The starting design was a 63-residue minibinder that laid two helices and their connecting loop against its target, a VapC family toxin of a type II toxin-antitoxin system from Myxococcota. Every structure and every effect on binding described here was computed, not measured.

Target sequence: MRIVLDAGALIALERRDKRLWSVLKLAATRRDDVLVPSTVVAQVWRGTRRQASLARALDQCVITGFDGMARDVGLLCGRTRTTDICDAHVALVATRSGDILYTGDPDDLEPLIAVCSGAAPVILPC

Starting binder sequence: MLDFLLRERERLLAAIQRFHEQARRAGERPSRRRIRQARRFARRFQRLADAIEDEAEFDRLIQ

Predicted starting complex, target first:
Amino acid sequence: MRIVLDAGALIALERRDKRLWSVLKLAATRRDDVLVPSTVVAQVWRGTRRQASLARALDQCVITGFDGMARDVGLLCGRTRTTDICDAHVALVATRSGDILYTGDPDDLEPLIAVCSGAAPVILPC
Amino acid sequence: MLDFLLRERERLLAAIQRFHEQARRAGERPSRRRIRQARRFARRFQRLADAIEDEAEFDRLIQ
Repeated sequence: MRIVLDAGALIALERRDKRLWSVLKLAATRRDDVLVPSTVVAQVWRGTRRQASLARALDQCVITGFDGMARDVGLLCGRTRTTDICDAHVALVATRSGDILYTGDPDDLEPLIAVCSGAAPVILPC
Repeated sequence: MLDFLLRERERLLAAIQRFHEQARRAGERPSRRRIRQARRFARRFQRLADAIEDEAEFDRLIQ
């Protein structure tokens, strides 16, 4: 099982949201991969003391690289007329590698996912 | 009751994983039917997660 997190999910982990922390605990017990697109880390990481819980959460995650997907992200942005490269990166990771996607804004991601090759992930709001 | 709900979650996660393995084997954009099925899985998973949390909360209260 592979679980993809966007920025909203990372913010929830930073705030010590019980549901998202239980997702990480379950994934560790099941030995599931928790994937975070590298662009999503850049969206939320600021290096403050308040991010200690987020740092711990990220230590359990696989950071999915952007460099190998950069052209595909650009193509997706062009097809969907978005400038949000982070959402496009999330959509590609989720459709290529994800079973479940936790997102703070499903409405922003669904149109991107609909035009990606791969699988439609199970989208859960957070 | 909690044990039953936890087993149902495992069954659902396995069903989701098989669904995605089949979809990725096709190598194409998800059809509207597959998108609707993924939404059905999401609703079922949310209901089950809520039921598990409710049952776990009750267990904590009677300790």

The binder's first helix ran from target Leu26 and Arg30, past target Met1, to the target segments Thr95–Asp99 and Gly118–Pro121. The binder's loop also met the latter segment, while its second helix rested Phe41 and Phe45 on Val122 and Leu124 of a target strand. Each variant was made from the best design so far, called the template, and was compared with it.

Predicted binding after Glu53→Ala was weaker. This residue of the binder's second helix had no persistent contact with the target as either glutamate or alanine, so the contacts did not explain the loss. The starting design remained the template.

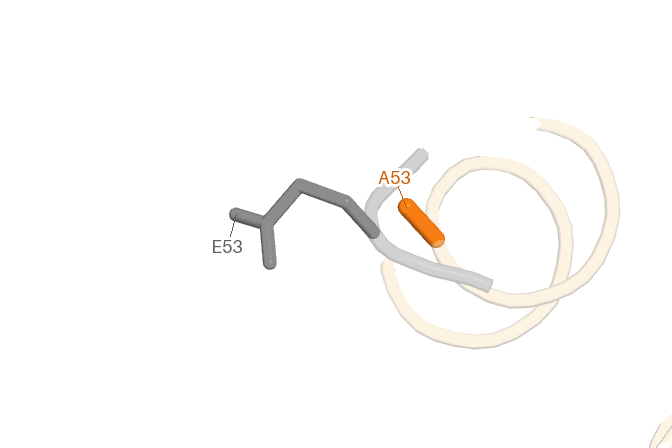
Glu53→Ala, with no target residue near enough to draw; in the close-ups the old side chain is gray, the new one orange and target residues blue. The close-ups each come from a single predicted structure, whose polar contacts are dashed; a bond that most other predictions lack is treated as absent in the text.

The computed consequence of Ile35→Leu was weakened binding. In the second helix, both side chains only grazed target Ala120. Elsewhere, binder Ala38 lost its contact with that alanine, and binder Arg24 lost its hydrogen bond to the backbone of target Thr95 and its packing against Arg96. Isoleucine and leucine differ only in where they branch, so a small change of shape may have altered how the binder was seated.

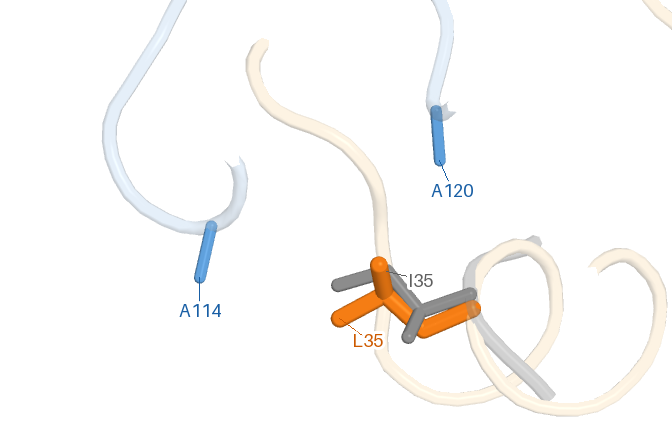
Ile35→Leu, shown with target Ala114 and Ala120.

Modelled affinity after Ile16→Leu stood below that of the template. Ile16, in the first helix, had rested against target Val122. Leucine found no lasting partner, and the binder adopted a different pose. Being hydrophobic was apparently not enough at this site, where the shape of the side chain also seemed to count.

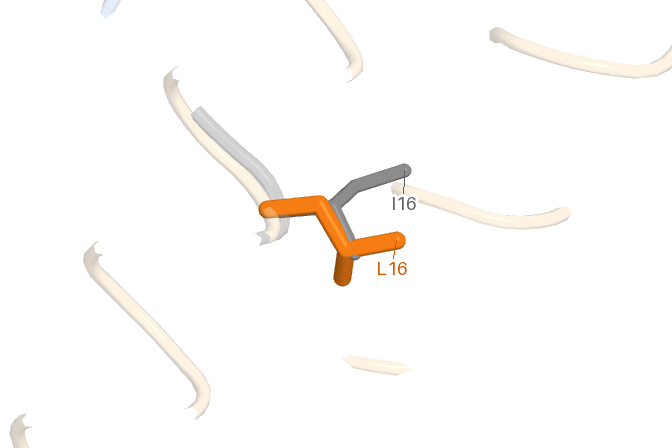
Ile16→Leu, with the old binder laid onto the new pose and no target residue close enough to draw.

Ala23→Val was flagged as likely to bind far more loosely than the template. The alanine, in the first helix, had sat against target Ala119, and with valine the binder could not be placed reliably. Valine adds bulk close to the backbone and favors helices less than alanine does, so it may have crowded the target loop or strained the helix.

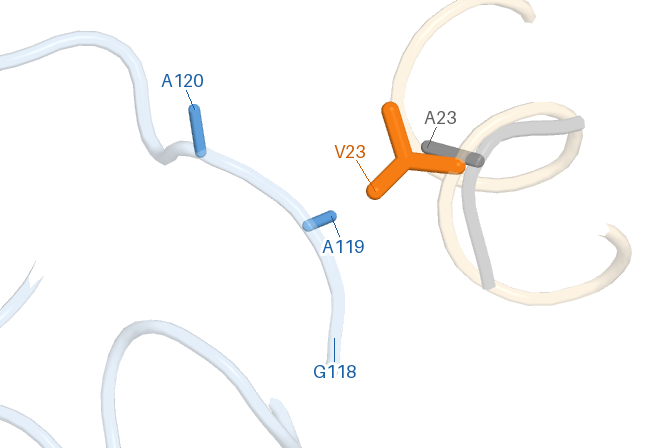
Ala23→Val laid onto the earlier design's pose, with target Gly118, Ala119 and Ala120.

The predicted effect of Ile16→Phe on binding was strongly negative. As with leucine, the contact with target Val122 disappeared, no stable contact replaced it, and the pose changed. Together the two variants suggested a site suited to compact, beta-branched isoleucine, with a large aromatic ring fitting least well.

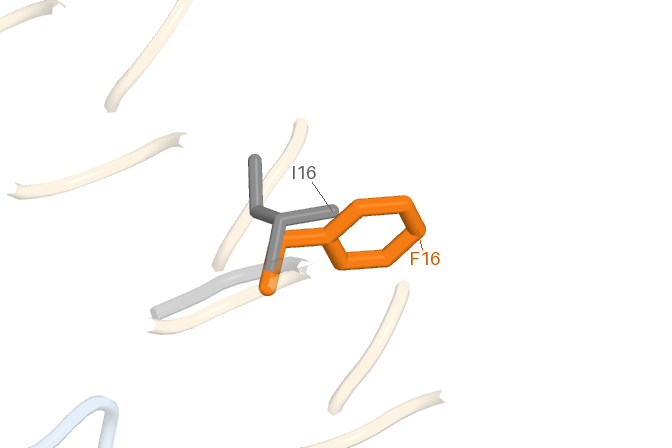
Ile16→Phe, with the old binder laid onto the new pose and no target residue within drawing range.

Binding after Arg39→Lys was predicted to be stronger. This second-helix position only brushed target Glu110, both before and after. Lysine kept a positive charge near that acidic residue while replacing the broad guanidinium group with a smaller amine, but the contacts gave no clear reason for the gain. The variant became the template, and Lys39 was carried forward.

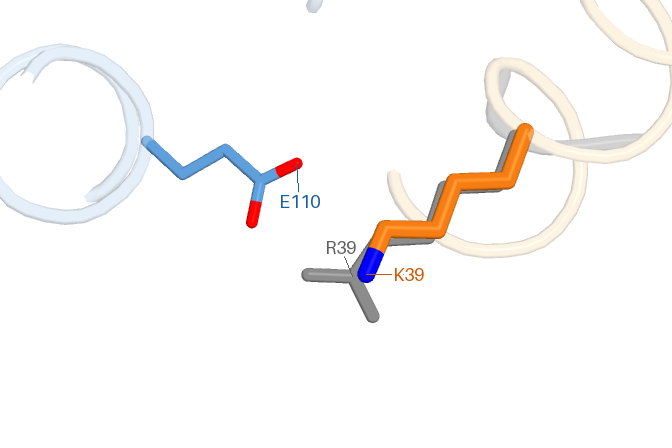
Arg39→Lys, shown with target Glu110.

On the Lys39 template, the expected consequence of Glu53→Ala was greatly weakened binding. Again neither side chain held a steady contact with the target, leaving the result unexplained at that level. Glutamate might have acted through longer-range electrostatics or through the binder's own structure.

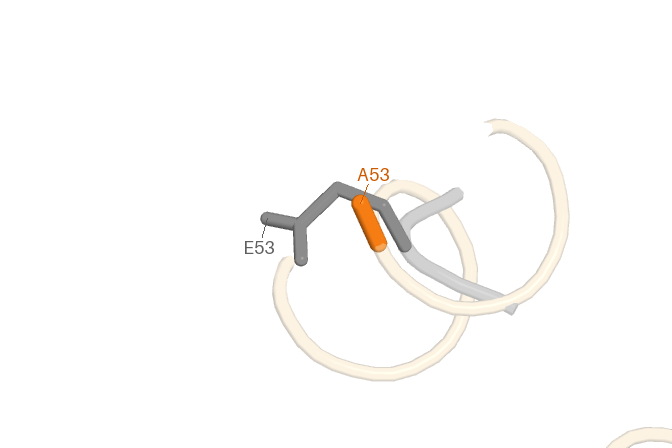
Glu53→Ala on the Lys39 template, with no target residue near enough to draw.

Computed affinity after Arg9→Tyr fell far below that of the template. Arg9, early in the first helix, had lain against target Leu26. Tyrosine touched both Leu26 and Arg30, and the pose shifted. Binder Leu6, Ile16 and Gln46 gained contacts with target Leu26, Ile100 and Arg19, respectively. Farther along the first helix, however, binder His20 lost its hydrogen bond to target Asp99, and both His20 and Ala23 came away from target Ala119. The new packing apparently could not make up for the grip lost on the target's loops.

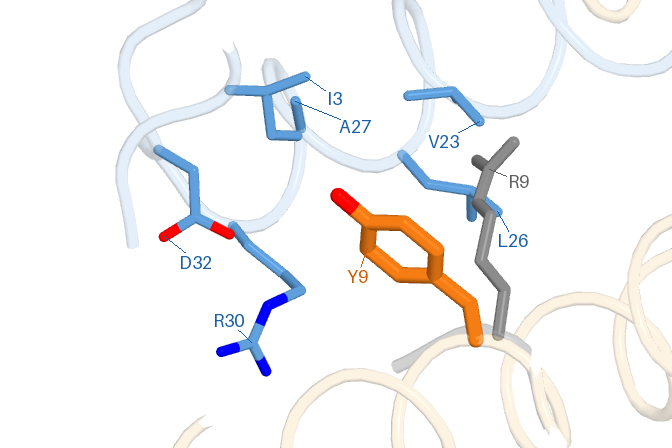
Arg9→Tyr, with the old binder laid onto the new pose and nearby target residues including Val23, Leu26, Ala27 and Arg30.

Arg24→Leu was predicted to be a much looser binder than the template. From the first helix, arginine had formed hydrogen bonds to the backbone of target Thr95, Arg96 and Gly98, made a salt bridge with Asp99, and packed against Arg96, Ser97 and Ala119. The leucine variant had no dependable pose. Its side chain cannot donate hydrogen bonds to backbone carbonyls, a loss that presumably outweighed any relief from removing a positive charge near target Arg2.

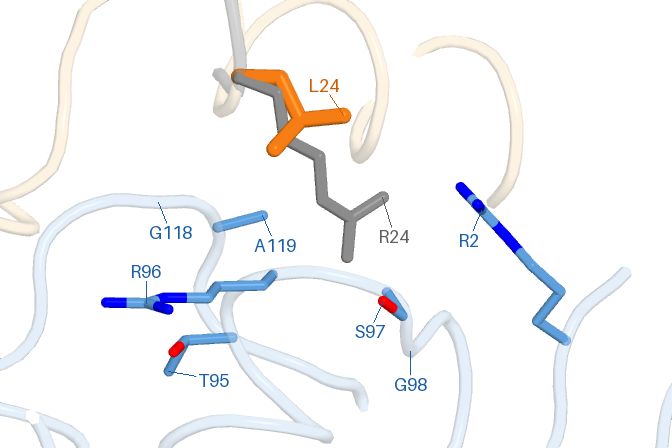
Arg24→Leu laid onto the earlier design's pose, with target Arg2, Thr95 through Gly98, Gly118 and Ala119.

The modelled effect of Ala42→Leu on binding was sharply negative. Ala42, in the second helix, had made only glancing contact with target Val122, Ile123 and Leu124, and no convincing placement emerged for the variant. A lightly touching alanine beside hydrophobic residues can look like room for a larger side chain. Here it more probably allowed the helix to lie close to the strand.

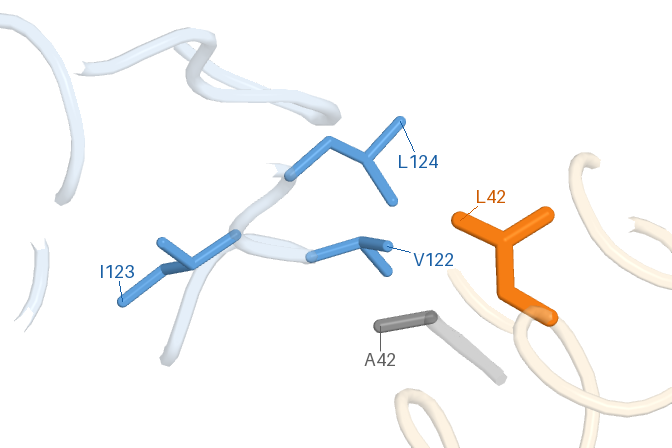
Ala42→Leu laid onto the earlier design's pose, with target Val122, Ile123 and Leu124.

Computed binding after Glu28→Gly was stronger. This loop residue formed a backbone-to-backbone hydrogen bond with target Gly118, which needed no side chain and survived the mutation. Binder His20 lost its contact with target Pro121, and binder Arg24 its salt bridge with target Asp99, so the contacts alone did not account for the gain. Glycine can adopt backbone angles that are costly for other residues, and it may have eased the turn between the helices. The new template carried both Gly28 and Lys39.

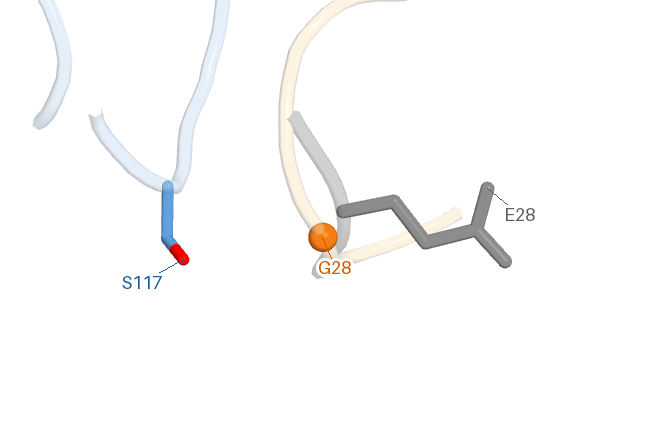
Glu28→Gly, shown with target Ser117.

On this template, Glu53→Ala had the predicted consequence of weakening binding. Glu53 now formed a salt bridge with target Lys18, which alanine could not replace. In the variant, binder Glu10 also packed against target Arg30, and binder Arg9 came close to that like charge. The lost bridge may have contributed, but it could not be the whole explanation, since alanine had also fared worse on templates without the bridge.

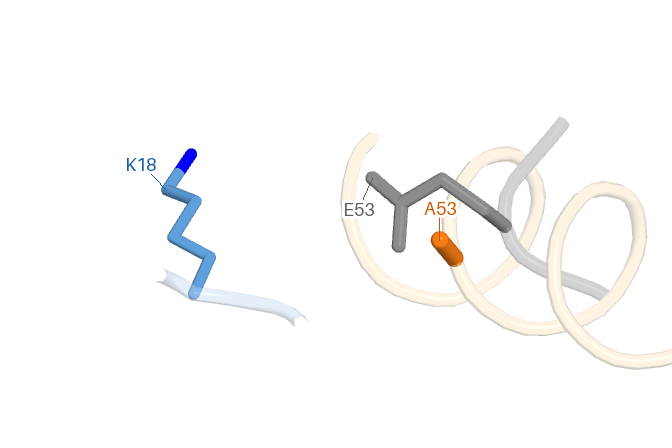
Glu53→Ala, shown with target Lys18.

Expected affinity after Leu13→Ser stood far below that of the template. Leu13, in the first helix, had nestled against target Met1 and Arg30, whereas the serine variant could not be positioned with confidence. Methionine and the aliphatic stem of arginine both offer nonpolar surface, which a small polar side chain was probably unable to cover.

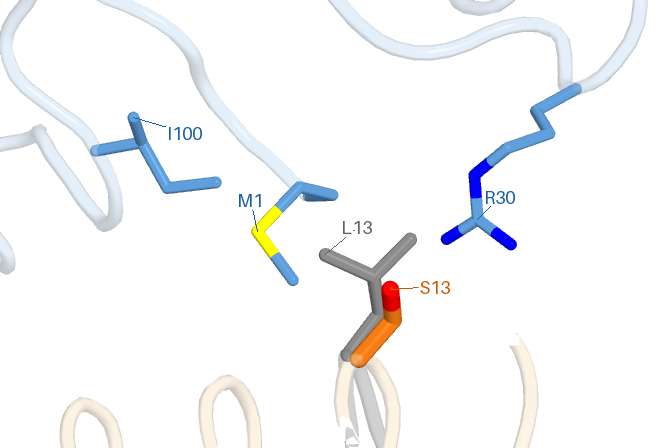
Leu13→Ser laid onto the earlier design's pose, with target Met1, Arg30 and Ile100.

Glu10→Gln came out of the prediction as probably looser than the template. The first-helix glutamate had formed a salt bridge with target Arg30, and glutamine kept a hydrogen bond to the same residue. Because the two side chains are nearly the same size, the comparison pointed to a contribution from the negative charge itself.

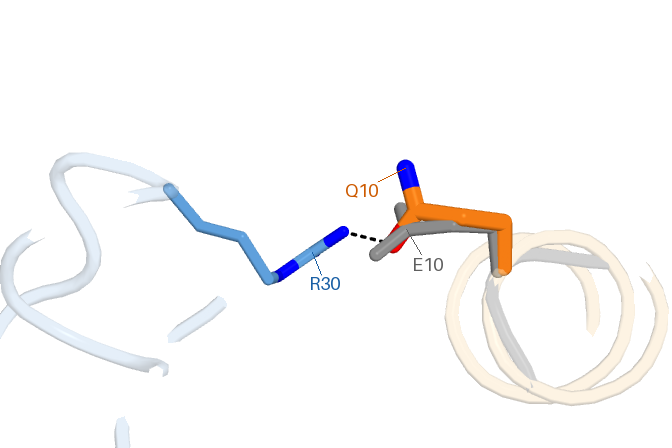
Glu10→Gln, shown with target Arg30.

The computed effect of Glu10→Trp on binding was strongly negative. Tryptophan lay against target Arg30 in place of the salt bridge, and binder His20 regained its contact with target Pro121. An aromatic ring can pair well with arginine, but the order at this position suggested that an opposite charge served best, a neutral hydrogen bond less well, and bulky packing least.

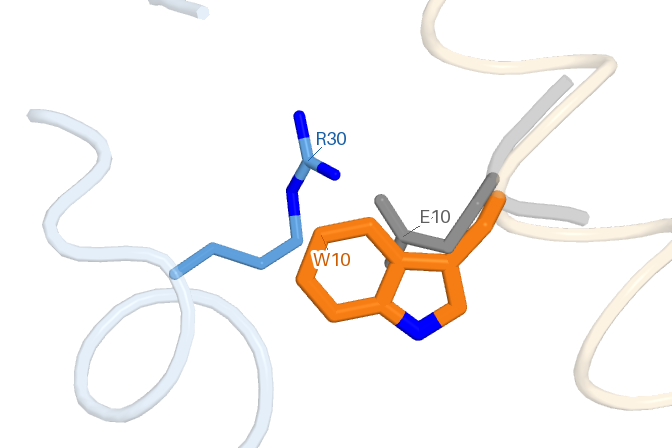
Glu10→Trp, shown with target Arg30.

Modelled binding after Lys39→Asn was weaker. Lysine had just reached target Glu110, while the shorter, neutral asparagine had no consistent partner. A loose electrostatic attraction may have been lost, although charge alone could not explain why lysine had also outperformed arginine. Lys39 was retained.

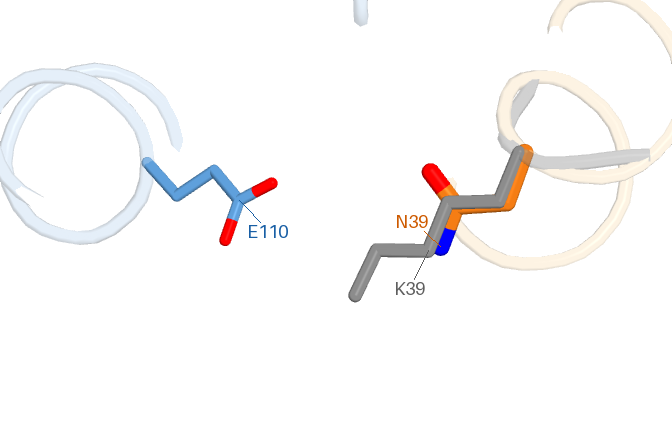
Lys39→Asn, shown with target Glu110.

The best design overall was therefore Glu28→Gly/Arg39→Lys, which was predicted to bind far better than the starting design and had a confidently modelled interface. It kept most of the original contacts, and its second helix now showed salt bridges from Asp50 to target Arg19 and from Glu53 to target Lys18.

Final binder sequence: MLDFLLRERERLLAAIQRFHEQARRAGGRPSRRRIRQAKRFARRFQRLADAIEDEAEFDRLIQ

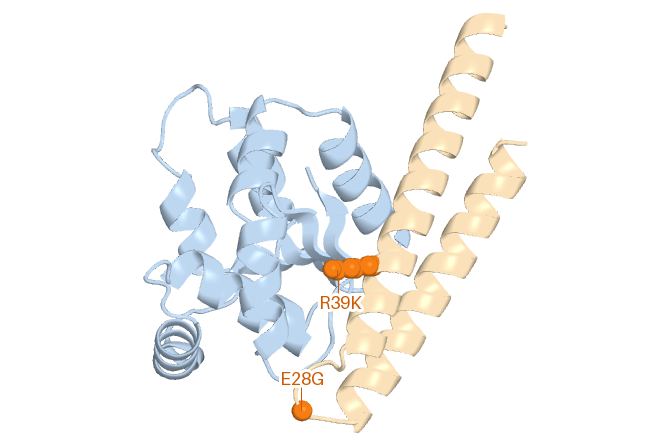
The final complex, with the target pale blue, the binder pale orange and the changed residues, Gly28 and Lys39, as orange spheres.

For this target, the predictions favored a first helix with an acidic Glu10 opposite target Arg30, a hydrophobic Leu13 against Met1 and Arg30, and a beta-branched Ile16 against Val122. They also favored a small Ala23 beside target Ala119 and an Arg24 able to hydrogen-bond to the backbone of target Thr95, Arg96 and Gly98. Beyond that helix, the preferred binder residues were glycine at 28, isoleucine at 35, lysine at 39, a small alanine at 42 and glutamate at 53, even where side-chain contact was light or absent. Binder His20 at target Asp99, and Phe41 and Phe45 on the target strand, also formed part of the interface, though they were never varied. The changes to avoid, by these predictions, were added bulk at 16, 23 or 42, aromatic replacements at 9 or 10, a small polar residue at 13, and loss of charge at 10, 24, 39 or 53.